Side-chain substitutions in a minibinder against a halobacterial acyl-CoA thioesterase

This site on the acyl-CoA thioesterase from Halobacteria poses a problem of mixed chemistry. It consists mainly of a β-strand, with a helix nearby, and presents backbone hydrogen-bonding groups among hydrophobic, polar and charged side chains. A binder has to accommodate all of these with one surface. The structures and outcomes reported here are computed rather than measured, and rest on an assessment of each predicted interface.

Target sequence: MHLRSRGSAAVDPRREPASRDGRKRQSETGRPRRTGVTFETTITVRYRDLDPMGHVNNAVYATYLETARTAFFREEVGIDLASADAALATLDIQFRAPIEHTGEVDVRIDVADVGDTSLTFAYELHADGELVAEAETVMVAMGPDGPVPLPDRVRAVAERHAAE

Starting 72-residue minibinder: GEIEVTLNLMGYKVTVLLITKEETASIRANLDGDILTVTDSDGNEYILDLKKSKTYVVENVKDGYTMTVTVQ

The predicted pose of the binder on its target:
């Protein structure tokens, strides 16, 4: 499939589990060894999001990611990310299929890594049950003089989502 | 086709324009300090020191790729 002519990224959020350091360890009793808890949210695809050819503009995919992580922080942490001192250091996005009409996009977020000053999210975007994009972001908590440790509340929630 | 992505990385507005013949494509952009690294689907890295330049143009990168990175 040719992704829309306006964007791409190379991220496999599924890969987080391949680490031998226990991310995929199965219990003896068949308990799933999938680490972390997936956060899901639904975003409306608006008519204004479509280009003249009827496809969602590539630039808008990054907006969907931002909307989804804002929802994560509001719902899971209880903070307004727009008011937080955080900066995006990495965006990795892979376009898999176009979104070709108004409707809904389901965004799934897994916490892929929790660093001292950083938080890595892995994303899947699904439209009509089809995977249309994958992404990864690294956000950094920022103070006046640069990166600072993640706030305790953020770290606690993020680690809970990353742990199993 | 043409793929254009604009994103805010660490307060910089980064625009990546990729011209590609691939059916799937990917872009990774990372900013560490003033060093911006953009990586394409084939794993090629394009490194721009933002203290020295705000534009990095790479033409005819690999069969079917052309990439322009502009930072504001």
């Amino acid at each position: 499939m040719h992704l829309r002519s306006r964007g791409s990224a190379a991220v496999d959020p599924r890969r987080e589990p391949a680490s031998r350091d226990g991310r995929k360890r199965q219990s003896e009793t068949g308990r799933p060894r999938r680490t972390g808890v997936t956060f899901e949210t639904t975003i409306t695809v608006r008519y204004r999001d479509l280009d003249p050819m009827g496809h969602v503009n590539n630039a808008v995919y990054a907006t969907y990611l931002e909307t989804a992580r804002t929802a994560f922080f509001r719902e899971e942490v209880g903070i307004d990310l727009a008011s937080a001192d955080a900066a995006l250091a990495t965006l990795d996005i892979q376009f898999r299929a176009p979104i070709e009409h108004t409707g809904e996009v389901d965004v799934r977020i897994d916490v892929a890594d929790v660093g001292d000053t950083s938080l890595t999210f892995a994303y899947e975007l699904h439209a009509d049950g089809e995977l249309v994009a994958e992404a990864e972001t690294v956000m950094v908590a920022m103070g006046p003089d640069g990166p600072v440790p993640l706030p305790d509340r953020v770290r606690a929630v993020a680690e809970r989502h990353a742990a199993e | 086709g043409e793929i254009e992505v604009t994103l805010n990385l660490m307060g910089y507005k980064v625009t990546v324009l990729l011209i590609t013949k691939e059916e799937t494509a990917s872009i990774r952009a990372n900013l560490d300090g003033d060093i911006l690294t953009v990586t394409d689907s084939d794993g090629n890295e394009y490194i721009l020191d933002l203290k020295k330049s705000k534009t990095y143009v790479v033409e005819n990168v690999k069969d079917g790729y052309t990439m322009t990175v502009t930072v504001q």

In the starting model, the binder's third strand pairs with the target strand, from target Ala89 to Phe95. The binder's first strand and the loop after it supply further contacts. Each step modifies the current lead, initially the starting design, and is compared with it.

Step 1 makes p.Leu31Tyr in the binder's third strand, where leucine shares a backbone hydrogen bond with target Ala89. The variant ranks far lower and is set aside. It cannot be placed reliably on the target. Tyrosine has the same backbone groups as leucine, so the likely difficulty is fitting its larger, rigid ring at this end of the paired strands.

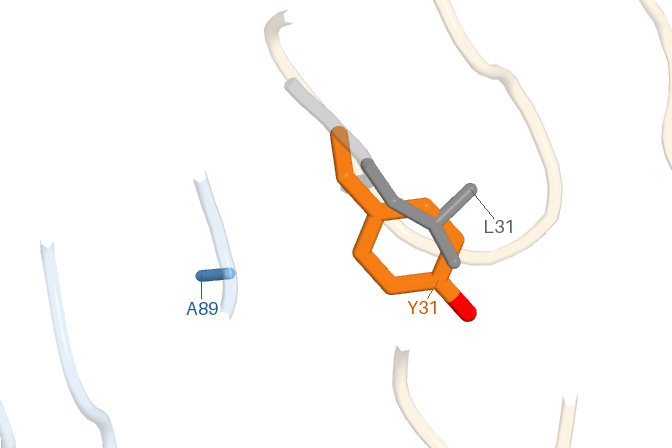
The p.Leu31Tyr substitution beside target Ala89, with the old side chain in gray, the new one in orange and the target in blue. Only one of the repeated predictions is pictured each time, with dashes for its possible hydrogen bonds; only those that persist from model to model count as bonds in the text.

Step 2 combines p.Met10Trp/p.Ile27His. Binder Met10, in a loop, touches target Ala87, Leu88, Ala89 and Met142 and bonds to the Leu88 backbone, while third-strand Ile27 pairs with target Ile93. The combination is computed to be strongly unfavorable, and no dependable binding arrangement emerges. A bulky indole and a polar imidazole could each disturb the fit, but this step does not separate them.

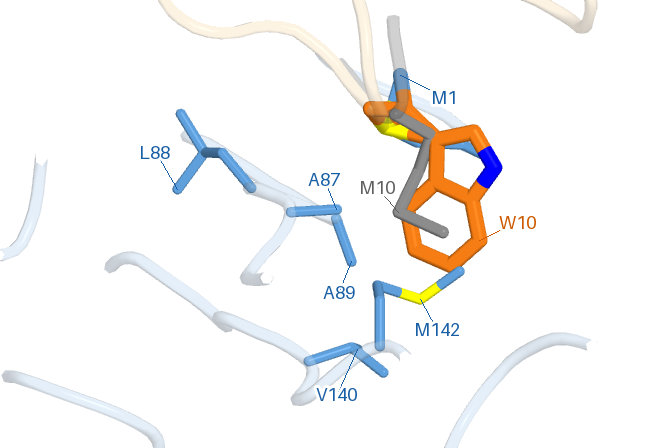
The p.Met10Trp substitution with target residues including Ala87, Leu88, Ala89 and Met142.

In step 3, p.Arg28Asp/p.Asn30Trp alters the third strand. Binder Arg28 lies against target Thr90 and Asp92 and forms salt bridges with Asp92 and Glu136, and binder Asn30 hydrogen-bonds to Thr90. The result is a much poorer predicted binder whose position on the target is uncertain. Aspartate plausibly turns charge attraction into repulsion, although crowding by tryptophan may also contribute.

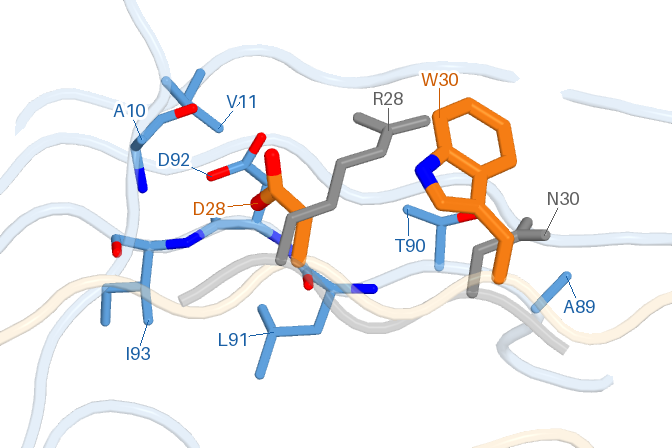
The p.Arg28Asp/p.Asn30Trp variant laid onto the earlier pose, near target Thr90, Leu91 and Asp92.

Step 4 introduces p.Val5His/p.Asn30Trp, replacing a first-strand valine that touches target Phe95 and, again, the asparagine bonded to target Thr90. This variant ranks far below the current lead, and its contacts cannot be assigned. Tryptophan at binder position 30 is common to this step and the previous one, which makes it suspect, but neither step tests it alone.

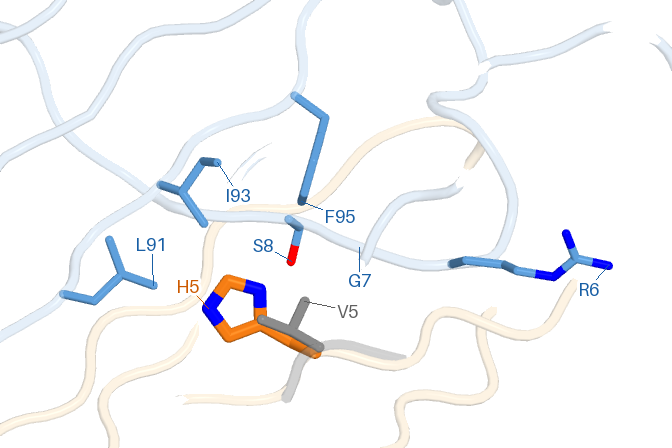
The p.Val5His substitution laid onto the earlier pose, near target Leu91, Ile93 and Phe95.

Step 5 isolates p.Ile27His, at the binder residue whose backbone pairs with target Ile93. On its own, the substitution is computed to be strongly unfavorable, leaving no well-defined complex. Isoleucine is hydrophobic and β-branched, and probably supports the strand in a way that histidine does not. This substitution could account for step 2, so the effect of tryptophan at position 10 remains unknown.

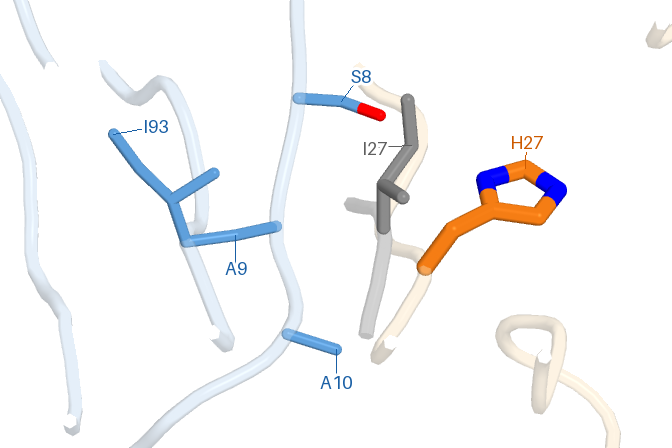
The p.Ile27His variant superimposed on the earlier pose, with target Ser8, Ala9, Ala10 and Ile93.

Step 6 applies p.Asn30Ser to the binder asparagine that hydrogen-bonds to target Thr90. The variant ranks higher and becomes the current lead. Serine keeps the hydrogen bond and also rests against Thr90. Its short side chain probably allows a closer fit to the threonine while retaining a polar group.

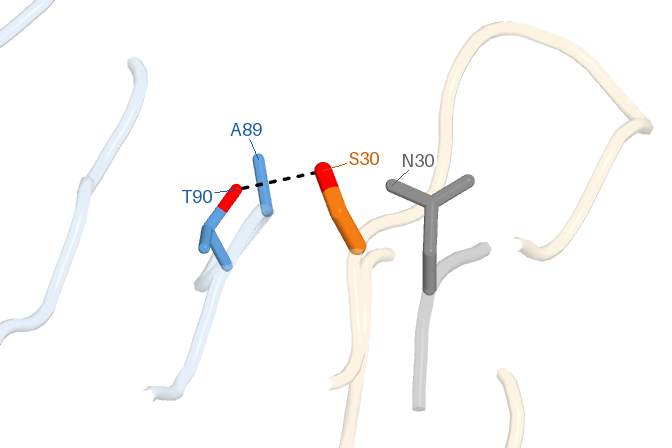
The p.Asn30Ser substitution beside target Ala89 and Thr90.

Step 7 makes p.Asp42Lys/p.Tyr56Val at binder loop positions that have no persistent contact with the target. The ranking is essentially unchanged, and neither substitution is kept. The new residues also form no lasting contact, which likely explains why a charge reversal and the loss of an aromatic ring are tolerated together.

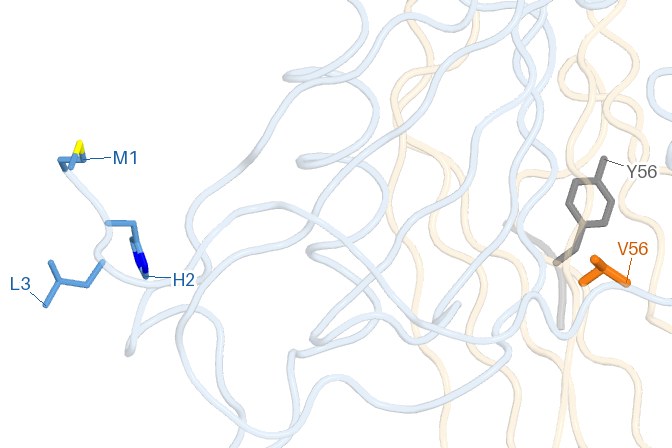
The p.Tyr56Val substitution with target Met1, His2 and Leu3.

In step 8, p.Ser30Pro replaces the binder serine that touches and hydrogen-bonds to target Thr90. The proline variant is a far poorer predicted binder, with no reliable placement. Proline lacks both the hydroxyl and a backbone NH, and its ring restricts the main chain. It probably distorts the strand between binder residues 29 and 31, both of which pair with the target.

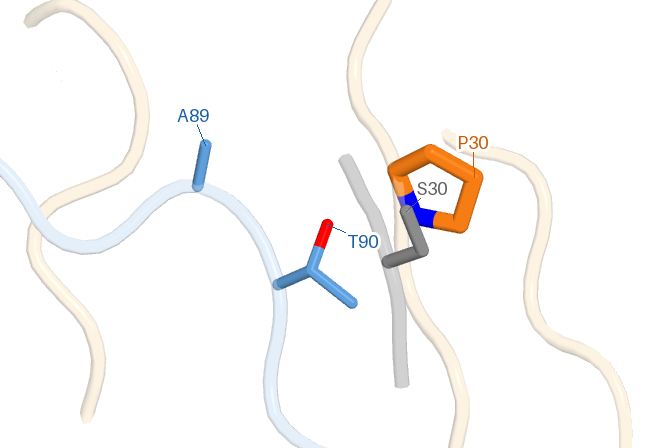
The p.Ser30Pro substitution beside target Ala89 and Thr90.

Step 9 brings p.Ile3Tyr to the binder's first strand, where isoleucine contacts target Asn58 in the helix and Phe95 in the strand. The variant ranks far higher and, carrying Ser30, becomes the current lead. Tyrosine keeps both partners. In addition, binder Glu2 gains a backbone hydrogen bond to Asn58, and binder Glu4 meets target Ala59. An aromatic ring with a polar tip plausibly suits a site bordered by phenylalanine and asparagine, and may settle the neighboring residues against the helix.

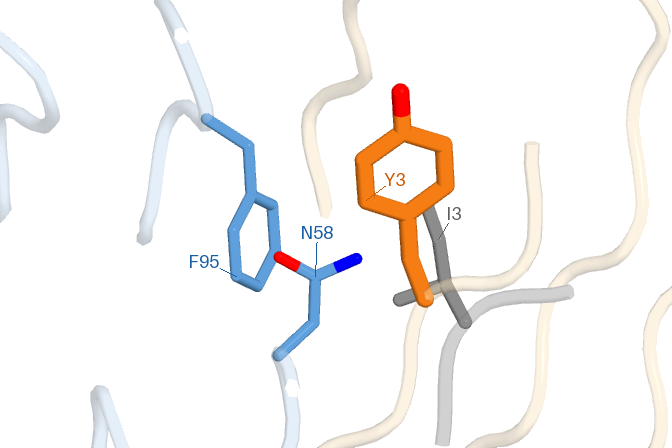
The p.Ile3Tyr substitution with target Asn58 and Phe95.

Step 10 pairs p.Tyr3Glu/p.Leu9Pro in the first strand. Binder Tyr3 contacts target Asn58 and Phe95, and binder Leu9 lies against target Leu88, Ala89 and Thr90. The pair is computed to be highly unfavorable and yields no trustworthy model of the complex. Glutamate puts a charge in place of the ring, and proline may disrupt the strand, so either could be responsible.

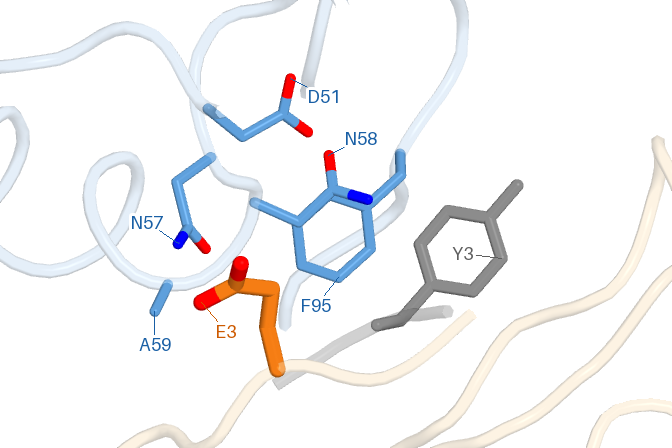
The p.Tyr3Glu substitution laid onto the earlier pose, near target Asn58, Ala59 and Phe95.

Step 11 makes p.Ala29Val, where the binder's third strand is hydrogen-bonded to the backbone of target Leu91. The variant ranks about level with the current lead and is not carried forward. The backbone bond persists, while binder Val5 exchanges its contact with target Phe95 for one with Leu91. There appears to be room for valine, with contacts redistributed for no net benefit.

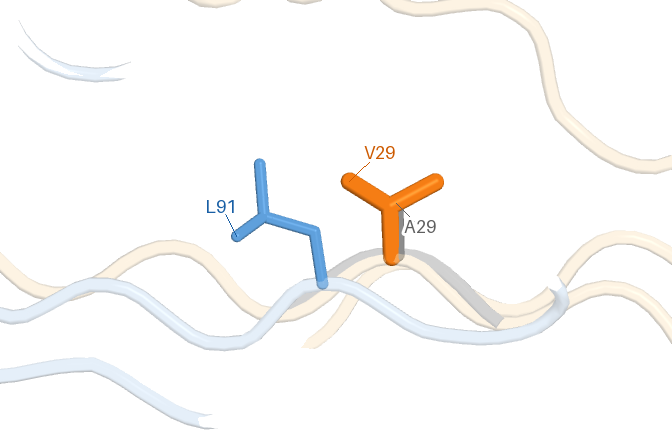
The p.Ala29Val substitution beside target Leu91.

In step 12, p.Glu2Gln removes the charge from a first-strand residue that makes a backbone hydrogen bond to target Asn58. The substitution is computed to be roughly neutral, so Glu2 stays. Glutamine preserves the bond, and binder Val5 adds a contact with target Leu91. An interaction made through the main chain presumably depends little on whether the side chain is an acid or an amide.

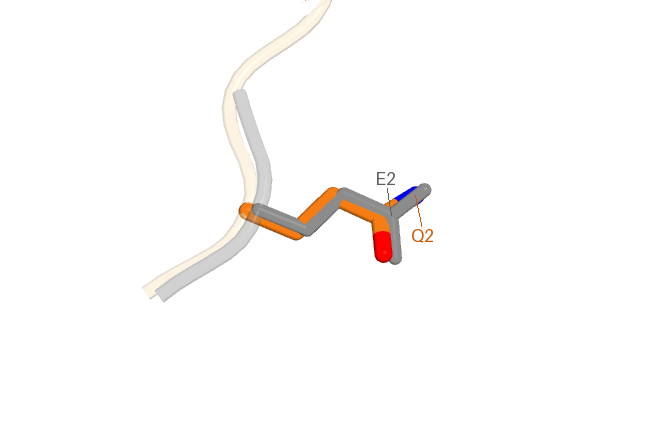
The p.Glu2Gln substitution, with the old binder laid onto the new pose and no target residue near enough to draw.

Step 13 applies p.Tyr3Arg to the binder ring that meets target Asn58 and Phe95. The variant is a much poorer predicted binder. Arginine reaches the same residues, so the contacts alone do not explain the drop. One possibility is that a flexible, charged chain complements Phe95 less well than either tyrosine or isoleucine.

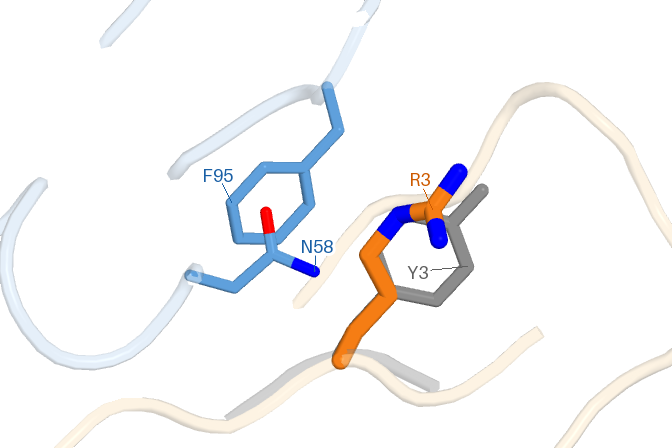
The p.Tyr3Arg substitution with target Asn58 and Phe95.

Step 14 introduces p.Leu9Gln at the first-strand leucine that touches target Leu88, Ala89 and Thr90. It ranks far lower. The binder shifts, and glutamine contacts target Ala87 and Ala89, hydrogen-bonding to the backbone of the latter. Binder Met10 loses its Ala87 contact and its backbone bond to Leu88, and binder Val5 moves from target Phe95 to Leu91. The new polar bond seemingly cannot compensate for the lost hydrophobic fit and the loosened loop.

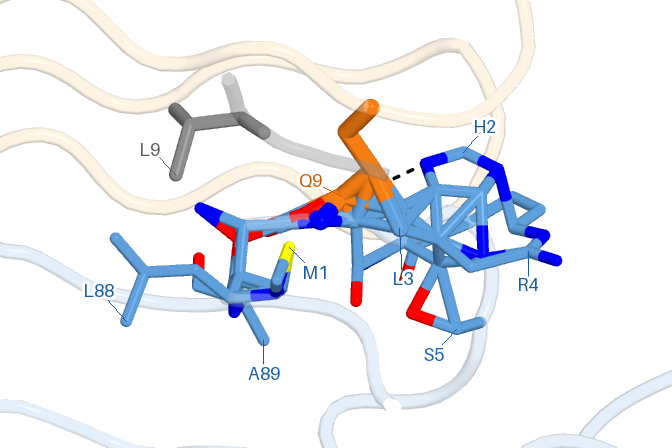
The p.Leu9Gln substitution with target residues including Leu88 and Ala89.

In step 15, p.Ala25Gly removes the methyl group from the third-strand residue paired with the backbone of target Phe95. The substitution is computed to be unfavorable. Glycine keeps the hydrogen bond, but the binder moves and its Val5 loses contact with Phe95. Greater backbone freedom may leave this end of the pairing less well organized.

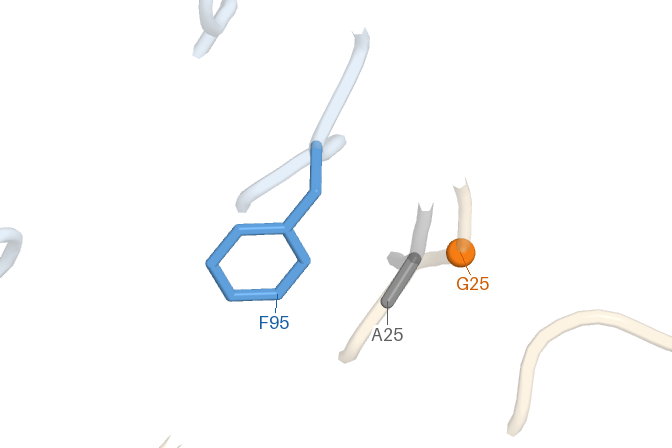
The p.Ala25Gly substitution beside target Phe95, with the old binder laid onto the new pose.

Step 16 combines p.Arg28Asn/p.Ala29Arg. In the current lead, binder Arg28 touches target Asp92 and forms a salt bridge with it, and binder Ala29 pairs with target Leu91. The variant ranks much lower and has no settled position on the target. Adjacent strand residues point in opposite directions, so the relocated arginine is unlikely to restore the bridge and may bring charge near Leu91. The two effects cannot be separated here.

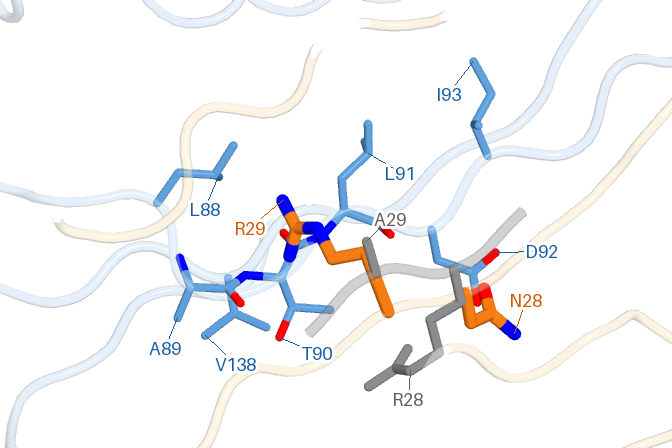
The p.Arg28Asn/p.Ala29Arg variant laid onto the earlier pose, near target Thr90, Leu91, Asp92 and Ile93.

Step 17 makes p.Asn8Asp at a first-strand residue that only grazes target Leu88. The variant is about as good a predicted binder as the current lead, which is retained. Aspartate makes the same marginal contact, suggesting that the added charge lies too far toward the periphery to matter.

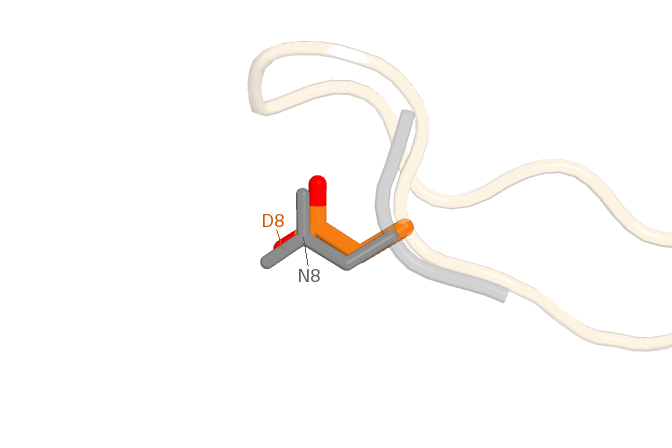
The p.Asn8Asp substitution, with no target residue near enough to draw.

Step 18 introduces p.Leu7Val/p.Ala29Gln. Both binder residues meet target Leu91, Leu7 by contact from the first strand and Ala29 by backbone pairing from the third. The variant is a better predicted binder and becomes the current lead. Both interactions survive, and binder Val5 gains a contact with target Ile93. A smaller residue on one strand and a longer one on the other may fit together better, but neither substitution can be credited alone.

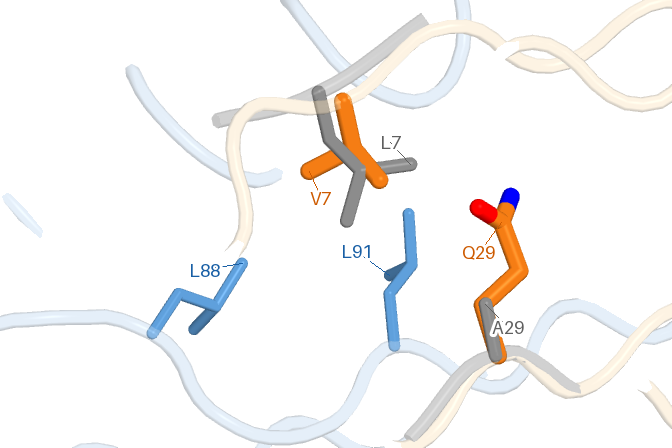
The p.Leu7Val/p.Ala29Gln substitutions with target Leu88 and Leu91.

In step 19, p.Leu9Asn replaces the binder leucine lying against target Leu88, Ala89 and Thr90 with a short amide. The substitution is computed to be strongly unfavorable and is not kept. Asparagine touches Leu88 and hydrogen-bonds to its backbone, but the binder is displaced. Binder Tyr3 parts from target Asn58, binder Val7 parts from target Leu91, and binder Met10 loses its backbone bond to Leu88. As with glutamine, the amide appears to find a polar partner at the expense of the wider interface.

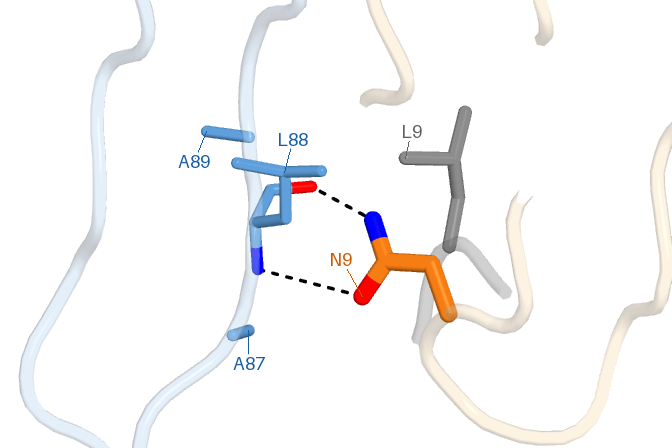
The p.Leu9Asn substitution near target Ala87, Leu88 and Ala89, with the old binder laid onto the new pose.

The best design overall is the lead from step 18, carrying p.Ile3Tyr/p.Leu7Val/p.Ala29Gln/p.Asn30Ser. It ranks far higher than the starting design, and its interface is predicted with confidence.

Final sequence: GEYEVTVNLMGYKVTVLLITKEETASIRQSLDGDILTVTDSDGNEYILDLKKSKTYVVENVKDGYTMTVTVQ

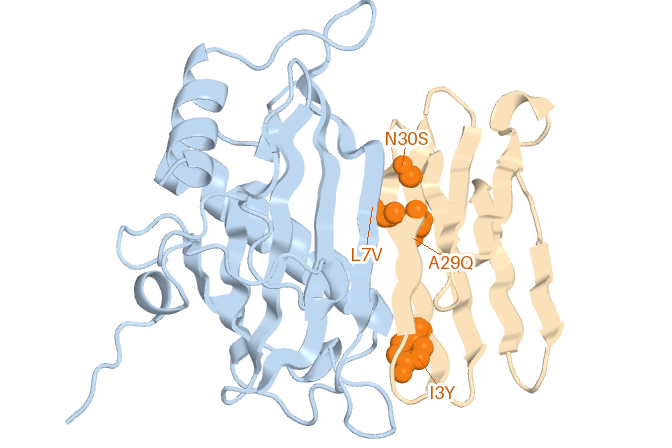
The whole final complex, with the target in pale blue, the binder in pale orange and side chains that differ from the start as orange spheres.

For this target, the predictions favor a regular binder strand whose residues 25, 27, 29 and 31 pair with the backbones of target Phe95, Ile93, Leu91 and Ala89, respectively. Side chains matter even at these positions: alanine is preferred to glycine at 25, isoleucine to histidine at 27 and leucine to tyrosine at 31. Position 29 accepts alanine or valine, and glutamine is favored in combination with Val7. On the strand's other face, a small polar serine at 30 suits target Thr90, whereas proline is strongly disfavored. Binder Arg28 complements target Asp92, although it is never varied alone.

On the first strand and its loop, the predictions favor tyrosine at 3 against target Asn58 and Phe95, and leucine at 9 against target Leu88 through Thr90. Binder Val5, Val7 and Met10 complete this hydrophobic surface. They argue against arginine at 3 and polar amides at 9, even when those amides make new hydrogen bonds, and they show little to gain from the substitutions tested at positions 2, 8, 42 and 56.